The target is a DinB-like domain-containing protein from Bacillaceae, possibly a single domain of it: MSEVLTKYKDFTNWLQHLKQIPEEYWLVPIKDGKWSVGEIVAHIKAWDVFVWDERVAYFVSGSEIPAKKVDVEEINSHAANEAKSGISKNQLLDEVIECRQVVAKKLGEVPSSVWQEKIEMGSKMITLCEYISGLVEHDEHHRTQIEEFLAAKGGWNIKAGSVDR

The starting design is a minibinder of 69 residues: MSREELEEKLIDLEYALMAYGDPDYVEEKLEKLLERYSGDPELADIVEEFAEEFREAMKNGEPVRVVFR

Folding the sequences together gives this model.
């Protein structure tokens, strides 16, 4: 529980490093037909908001997560549009970092019994701990995508100082 | 190594769509599963059936449901 929450929160340290990438890379798709770095960052913010607003409450109440439609494409399209809206790179990064820190703080206040209680989500019985662990894996996926894109650009090999665990 | 392991991985993809709404992530995982199981016609068919339902659901804005038969 505390290890997974620490990883979830510590992703903000890596997001801070993205402030140093050149502006001309921000809205370049990482690969043909894929999102840009900016769109990925906005996507992460949108789904952090959704996680808190529409998922954590079911774990807290012990209620089954509804099978009702979630308009994934609408949420993602709005996030992509936000990234392309003229918002600056650093402002969007500040917003996602703030959002993640707020959600992580609130998750840290959830009782340990809730973190261990299984609820039904789709075809799985899942705990809050497992749910947040899946989000950490998703973050790592996007980190890998972005780091590979930046390495291919050749001009991005220096990270601001790193913070250990 | 088994059909059960594959079915659990596909259930994890359904969960991932519900949890953090990343269809490109799901598509990348499906492509890797198709490559991995391309030499086993039964398992490849299971992956392709899921992939068809996933793509149809994304096209229609509908939830993906895992059904194995």
């Amino acid at each position: 529980m505390s290890e997974v929450l620490t990883k979830y929160k510590d992703f903000t340290n890596w997001l801070q490093h993205l402030k140093q990438i050149p502006e001309e890379y921000w809205l370049v798709p990482i690969k043909d037909g894929k999102w840009s770095v900016g769109e990925i960052v906005a996507h992460i913010k949108a789904w952090d908001v959704f996680v808190w607003d529409e998922r954590v409450a079911y774990f807290v109440s012990g209620s089954e997560i509804p099978a009702k439609k979630v308009d994934v494409e609408e949420i993602n399209s709005h996030a992509a549009n936000e990234a392309k809206s003229g918002i600056s790179k650093n402002q969007l990064l500040d917003e996602v970092i703030e959002c993640r820190q707020v959600v992580a703080k609130k998750l840290g206040e959830v009782p340990s019994s809730v973190w261990q209680e299984k609820i039904e989500m789709g075809s799985k019985m899942i705990t809050l701990c497992e749910y947040i662990s899946g989000l950490v894996e998703h973050d790592e996926h996007h980190r890998t995508q972005i780091e590979e894109f930046l390495a291919a650009k050749g001009g991005w090999n220096i990270k601001a100082g790193s913070v250990d665990r | 190594m088994s059909r059960e392991e594959l079915e659990e991985k596909l259930i994890d993809l359904e969960y991932a769509l519900m949890a953090y709404g990343d269809p490109d992530y799901v598509e990348e995982k499906l492509e890797k599963l198709l490559e991995r199981y391309s030499g086993d016609p039964e398992l490849a068919d299971i992956v392709e059936e899921f992939a068809e339902e996933f793509r149809e659901a994304m096209k229609n804005g509908e939830p993906v449901r895992v059904v194995f038969r």

Computation supplies every structure and verdict here, and none has been measured experimentally.

The binder's first helix lies along the target's stretch from Met121 to Ile126 and reaches target Tyr131, Leu135 and His138. In the loop that follows, binder Asp22 hydrogen-bonds to target His43, His138 and His142, while the second helix touches target Val72 and His141. Each mutant carries edits to the binder and is compared with the parent, the best design so far.

What does p.Met58Leu do in the third helix? The modelled interface improves. Met58 has no stable contact, whereas leucine rests against target Val72 and Glu73, although binder Asp22 loses its hydrogen bond to target His43. The less flexible side chain probably settles more readily on this patch. The mutant becomes the parent.

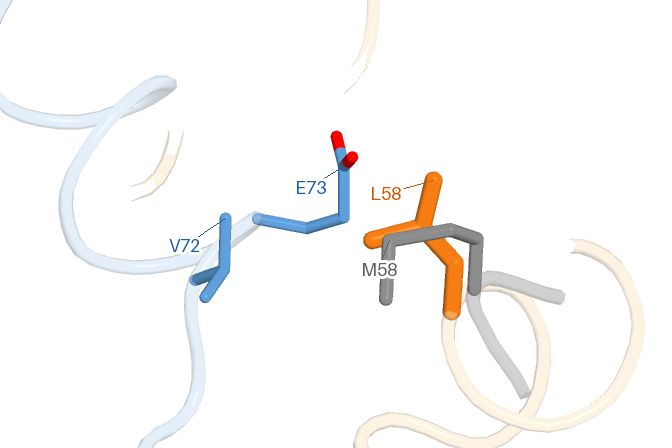
The edit p.Met58Leu beside target Val72 and Glu73, with the old side chain gray, the new one orange and the target's residues blue. Only one of the repeated predictions is pictured each time, with dashes for its possible hydrogen bonds; the text counts only contacts that most of the models share.

Would leucine suit the first helix, as p.Glu14Leu? Here the modelled interface deteriorates. Glu14 hydrogen-bonds to target Ser123, which a hydrocarbon side chain cannot do, and leucine finds no lasting partner. Binder Met18 also loses its contacts with target Arg55 and Gly122. The parent stays.

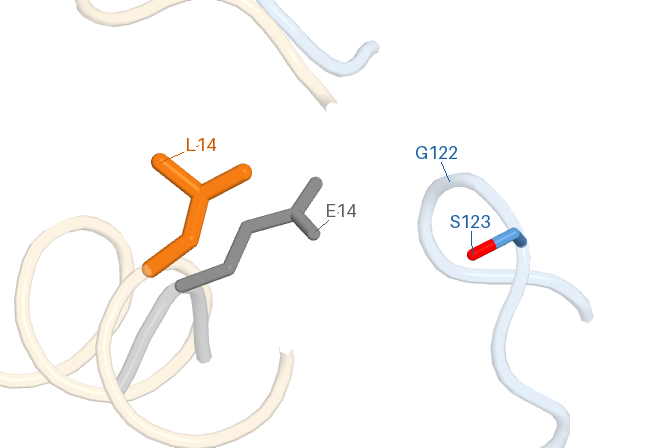
The edit p.Glu14Leu near target Gly122 and Ser123.

How does a loop respond to p.Gly61Tyr? The modelled interface deteriorates, so the edit is dropped. Glycine only grazes target Lys69 and Val70, while tyrosine lies against Lys69, Asp71 and Glu73. Across the interface, however, binder Ile11 and Asp12 let go of target Lys124. The ring may gain its place by nudging the first helix.

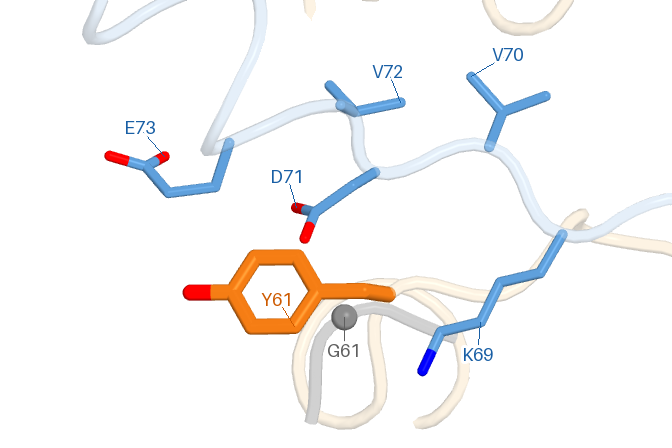
The edit p.Gly61Tyr along the target's stretch from Lys69 to Glu73.

What comes of a longer side chain, with p.Ala19Met? The modelled interface is essentially unchanged, and the parent stays. Alanine touches target Tyr131; methionine adds Met121 and Ile126 and a backbone hydrogen bond to Tyr131. Target Ser123 meanwhile trades its bond with binder Glu14 for bonding with Tyr15, and binder Ile11 loses its packing. Gains and losses seem to cancel.

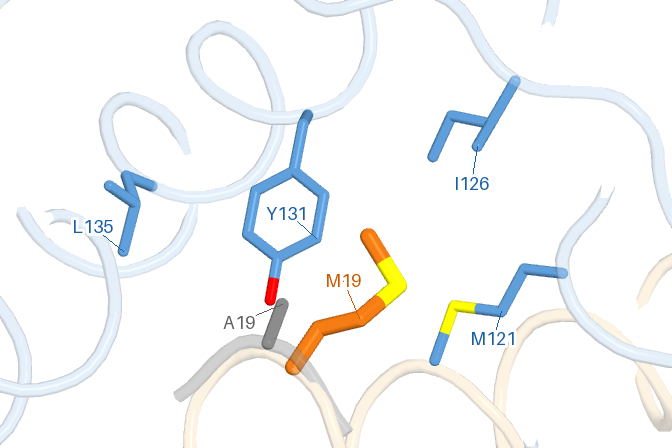
The edit p.Ala19Met among target Met121, Ile126, Tyr131 and Leu135.

What happens with p.Tyr15Ile and p.Tyr20Glu together? The pair makes the modelled interface deteriorate and is not kept. Ile15 still meets target Met121, Ile126 and Tyr131, but loses Gly134 and the hydrogen bond to the Tyr131 backbone. Glu20 stays against target Leu135 and His138, adding hydrogen bonds to His138 and, through its backbone, Trp47. The loss at 15 is a plausible cause, though the edits cannot be separated.

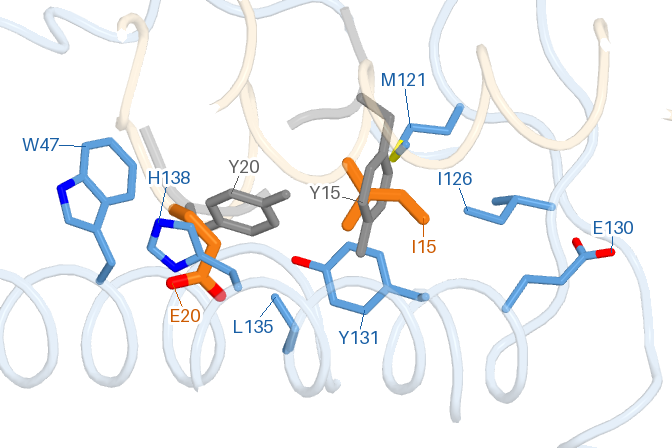
The edits p.Tyr15Ile and p.Tyr20Glu with target Met121, Tyr131, Leu135 and His138.

And p.Asp12Met combined with p.Leu58Ile? Again the modelled interface deteriorates, leaving the parent in place. Uncharged methionine gives up the salt bridge to target Lys124 and merely brushes Glu130. Isoleucine, branched closer to the backbone than leucine, no longer holds target Val72 and Glu73. Either loss could matter.

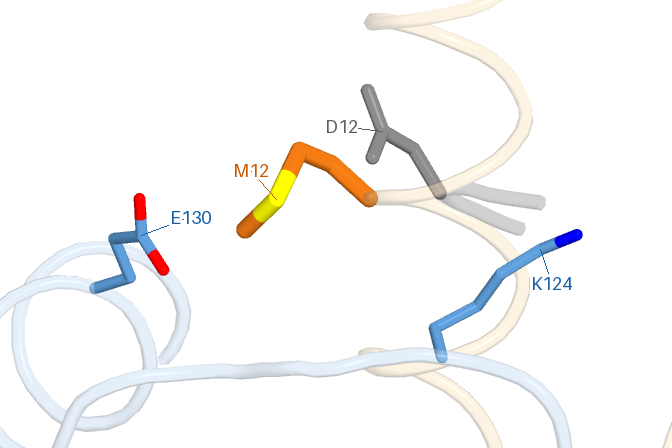
The edit p.Asp12Met near target Lys124 and Glu130.

What should we expect of p.Ala19Ser with p.Asn60Thr? The modelled interface improves greatly, and both edits pass into the new parent. Their own contacts do not explain it: serine packs against target Tyr131 as alanine does, and threonine skims Lys69 as asparagine does. Elsewhere, binder Glu14 and Val66 gain contacts with target Ser123 and binder Tyr20 reaches Trp47, while Leu58 leaves Val72. The binder may sit better overall, but neither edit can be credited alone.

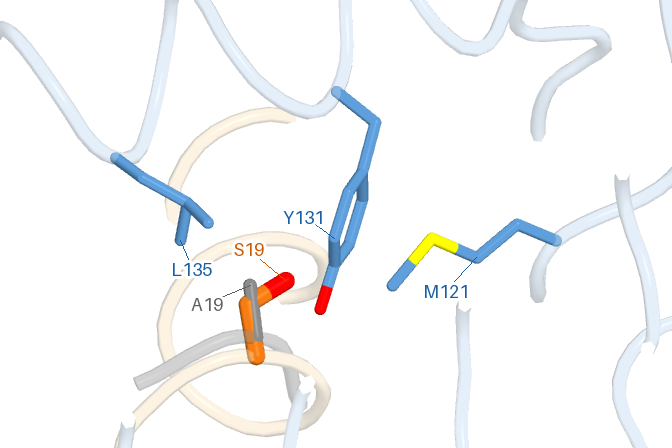
The edit p.Ala19Ser beside target Met121, Tyr131 and Leu135.

How does p.Tyr20Asn fare? The modelled interface deteriorates sharply, and the parent keeps its tyrosine. That ring spans target Trp47, Leu135 and His138, whereas asparagine packs only against His138 and adds a backbone hydrogen bond to His43. Binder Glu14 also loosens its hold on target Gly122 and Ser123. The small amide probably covers too little of this site.

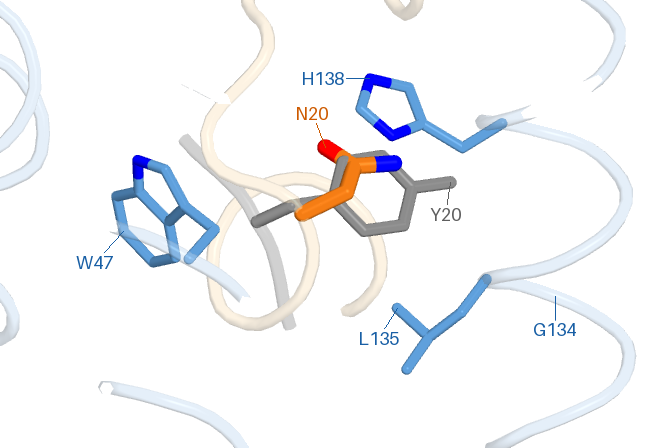
The edit p.Tyr20Asn among target Trp47, Leu135 and His138.

What follows from removing a charge with p.Asp24Gln? The modelled interface holds about level, and the edit is not adopted. Aspartate forms a salt bridge with target Lys34; glutamine loses it but still touches Lys34 and adds Trp35. The packing may compensate, or the bridge may contribute little.

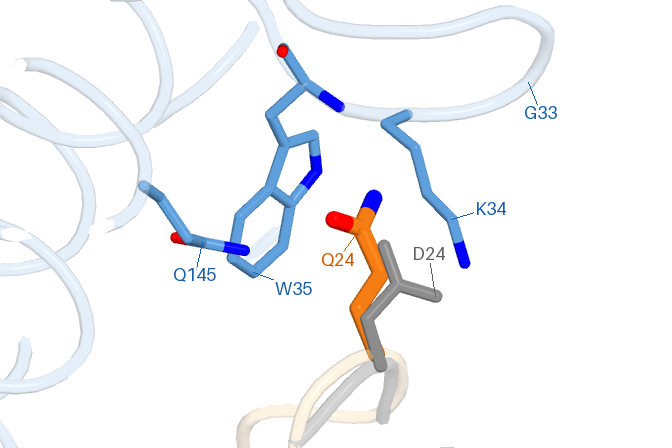
The edit p.Asp24Gln beside target Lys34 and Trp35.

What difference does a hydroxyl make, in p.Tyr15Phe? Without it the modelled interface deteriorates, so the parent stands. Phenylalanine keeps the packing against target Met121, Ile126, Tyr131 and Gly134, but the hydrogen bonds to the backbone of Tyr131 and Leu135 disappear. A new salt bridge from binder Lys29 to target Glu137 does not make up for them. The hydroxyl appears to anchor the ring.

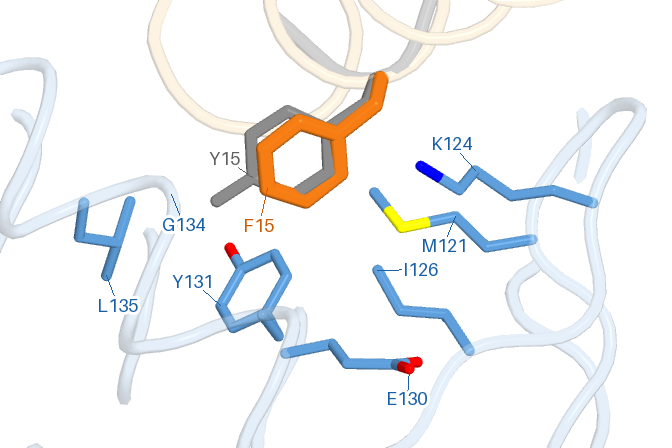
The edit p.Tyr15Phe among target Met121, Ile126, Tyr131, Gly134 and Leu135.

Where do p.Glu14Ser and p.Ser19Ala lead? They lead to a large deterioration of the modelled interface, and both are discarded. Ser14 loses glutamate's packing on target Gly122 and Ser123 and its hydrogen bonds to Ser123, perhaps for lack of reach. Ala19 still touches target Tyr131, but binder Tyr15 loses its bond to that residue's backbone. Position 14 shows the clearer loss, though the return to alanine may contribute.

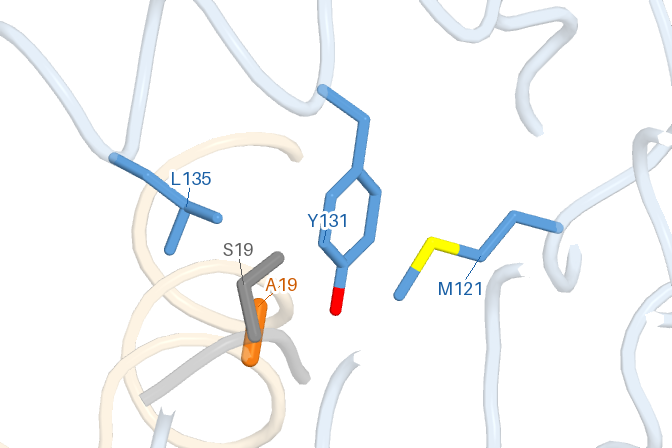
The edit p.Ser19Ala near target Met121, Tyr131 and Leu135.

What about a pair of histidines, p.Glu14His and p.Arg65His? The modelled interface deteriorates steeply, and the parent is retained. Neither histidine keeps a consistent contact. Arg65 only brushes target Ser123, whereas Glu14 hydrogen-bonds to both its side chain and its backbone. That makes position 14 the likelier cause, in line with the leucine result there.

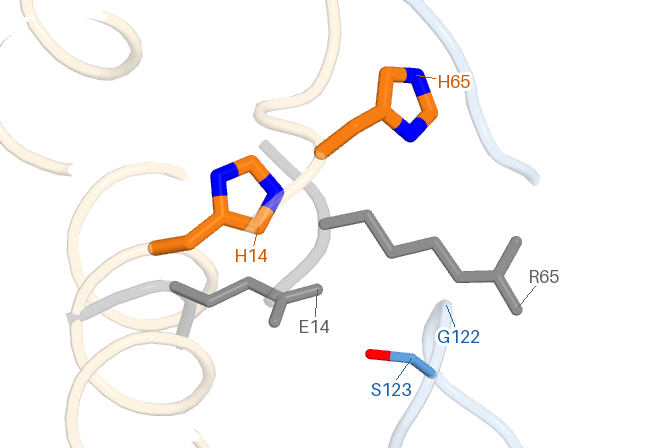
The edits p.Glu14His and p.Arg65His near target Gly122 and Ser123.

How are p.Tyr15Asp and p.Met18Asp received? With these the modelled interface deteriorates, and neither is carried forward. Asp15 retains only target Met121 from tyrosine's broad footprint. Asp18 touches target Val70, giving up methionine's packing on Met121 and Gly122 and its backbone hydrogen bond to Arg55. Short, charged side chains are probably a poor match for this largely nonpolar surface.

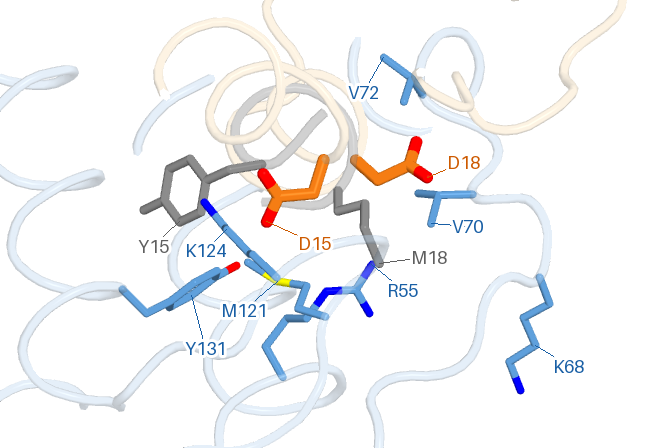
The edits p.Tyr15Asp and p.Met18Asp with target Arg55, Val70, Met121 and Tyr131.

What does a different ring bring, with p.Tyr20His? The modelled interface improves, giving a new parent. Histidine gives up target Trp47 but stays against Leu135 and His138, hydrogen-bonds to His138, and bonds through its backbone to His43. Binder Ser19, Glu28 and Lys29 gain polar contacts with target Tyr131, His141 and Glu137, respectively. Asparagine makes the His43 bond too, so the advantage more likely lies in covering Leu135 while bonding to His138. Glutamate does both as well, but its companion edit at 15 obscures its effect.

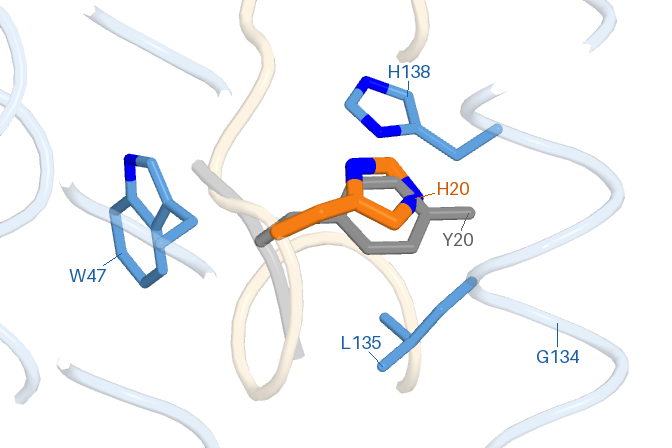
The edit p.Tyr20His among target Trp47, Leu135 and His138.

What is the effect of p.Met18Glu, next to target Arg55? The modelled interface deteriorates markedly, and the edit is set aside. Glutamate forms a salt bridge with Arg55 and packs and hydrogen-bonds with target Val70, but abandons Met121. The binder shifts, and its Glu14 loses target Gly122 and the Ser123 backbone. The new ion pair seems to come at the expense of the first helix's seating.

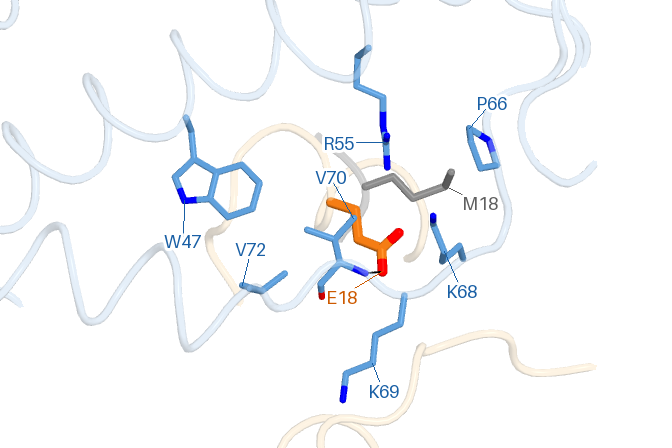
The edit p.Met18Glu beside target Arg55 and Val70.

And if p.Leu17Ile accompanies p.Met18Glu? The modelled interface again deteriorates heavily, so the parent remains. Ile17 sits against target Val72, which leucine only grazes. Glu18 touches target Val70 with no salt bridge, losing Met121 and the backbone bond to Arg55, and binder Glu14 slips as before. The resemblance to the single mutant points to Glu18.

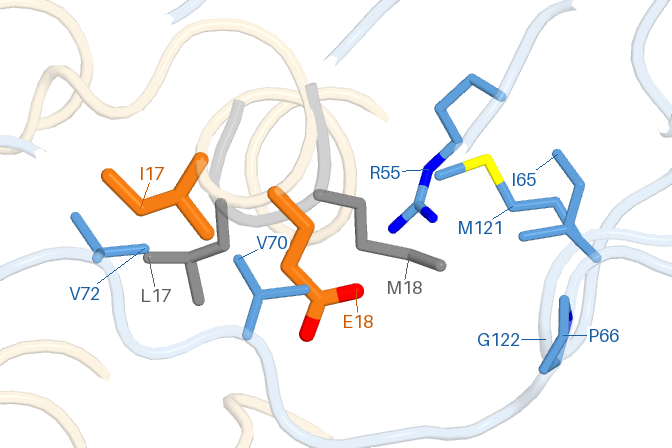
The edits p.Leu17Ile and p.Met18Glu with target Arg55, Val70, Val72 and Met121.

The best design overall carries p.Ala19Ser, p.Tyr20His, p.Met58Leu and p.Asn60Thr. Its modelled interface is confidently predicted and greatly improved over the start: MSREELEEKLIDLEYALMSHGDPDYVEEKLEKLLERYSGDPELADIVEEFAEEFREALKTGEPVRVVFR

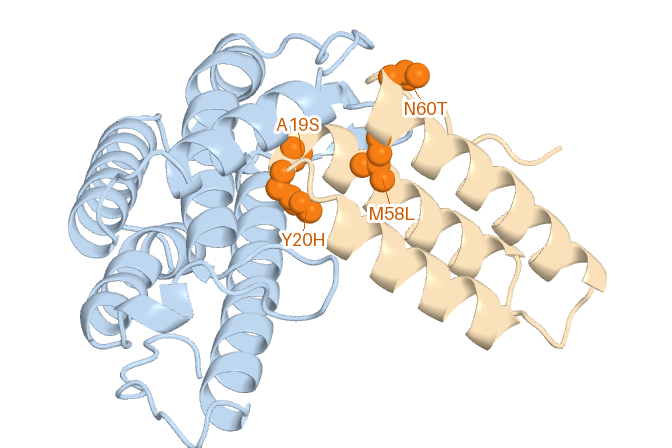
The whole final complex, with the target pale blue, the binder pale orange and the side chains that differ from the start as orange spheres.

So what does this target want from a binder? The predictions favor a first helix with glutamate at 14 to hydrogen-bond target Ser123, tyrosine at 15 to combine packing with bonds to the target backbone, and methionine at 18 against target Met121. At 20 they favor histidine, which covers target Leu135 and bonds to His138. Ser19 and Thr60 are favored as a pair, and leucine is preferred at 58, although it has no steady contact in the final model.

Around this core, binder Asp12 pairs with target Lys124, and binder Asp22 and the second helix offer polar groups to target Glu137, His138, His141 and His142, though these contacts are not tested singly. Position 24 tolerates glutamine, and methionine at 19 brings no net gain. The predictions argue against replacing Glu14 or Tyr15, an acid at 18, asparagine at 20 and tyrosine at 61. Above all, they discourage new contacts that cost the first helix its hold on the target between Met121 and Lys124.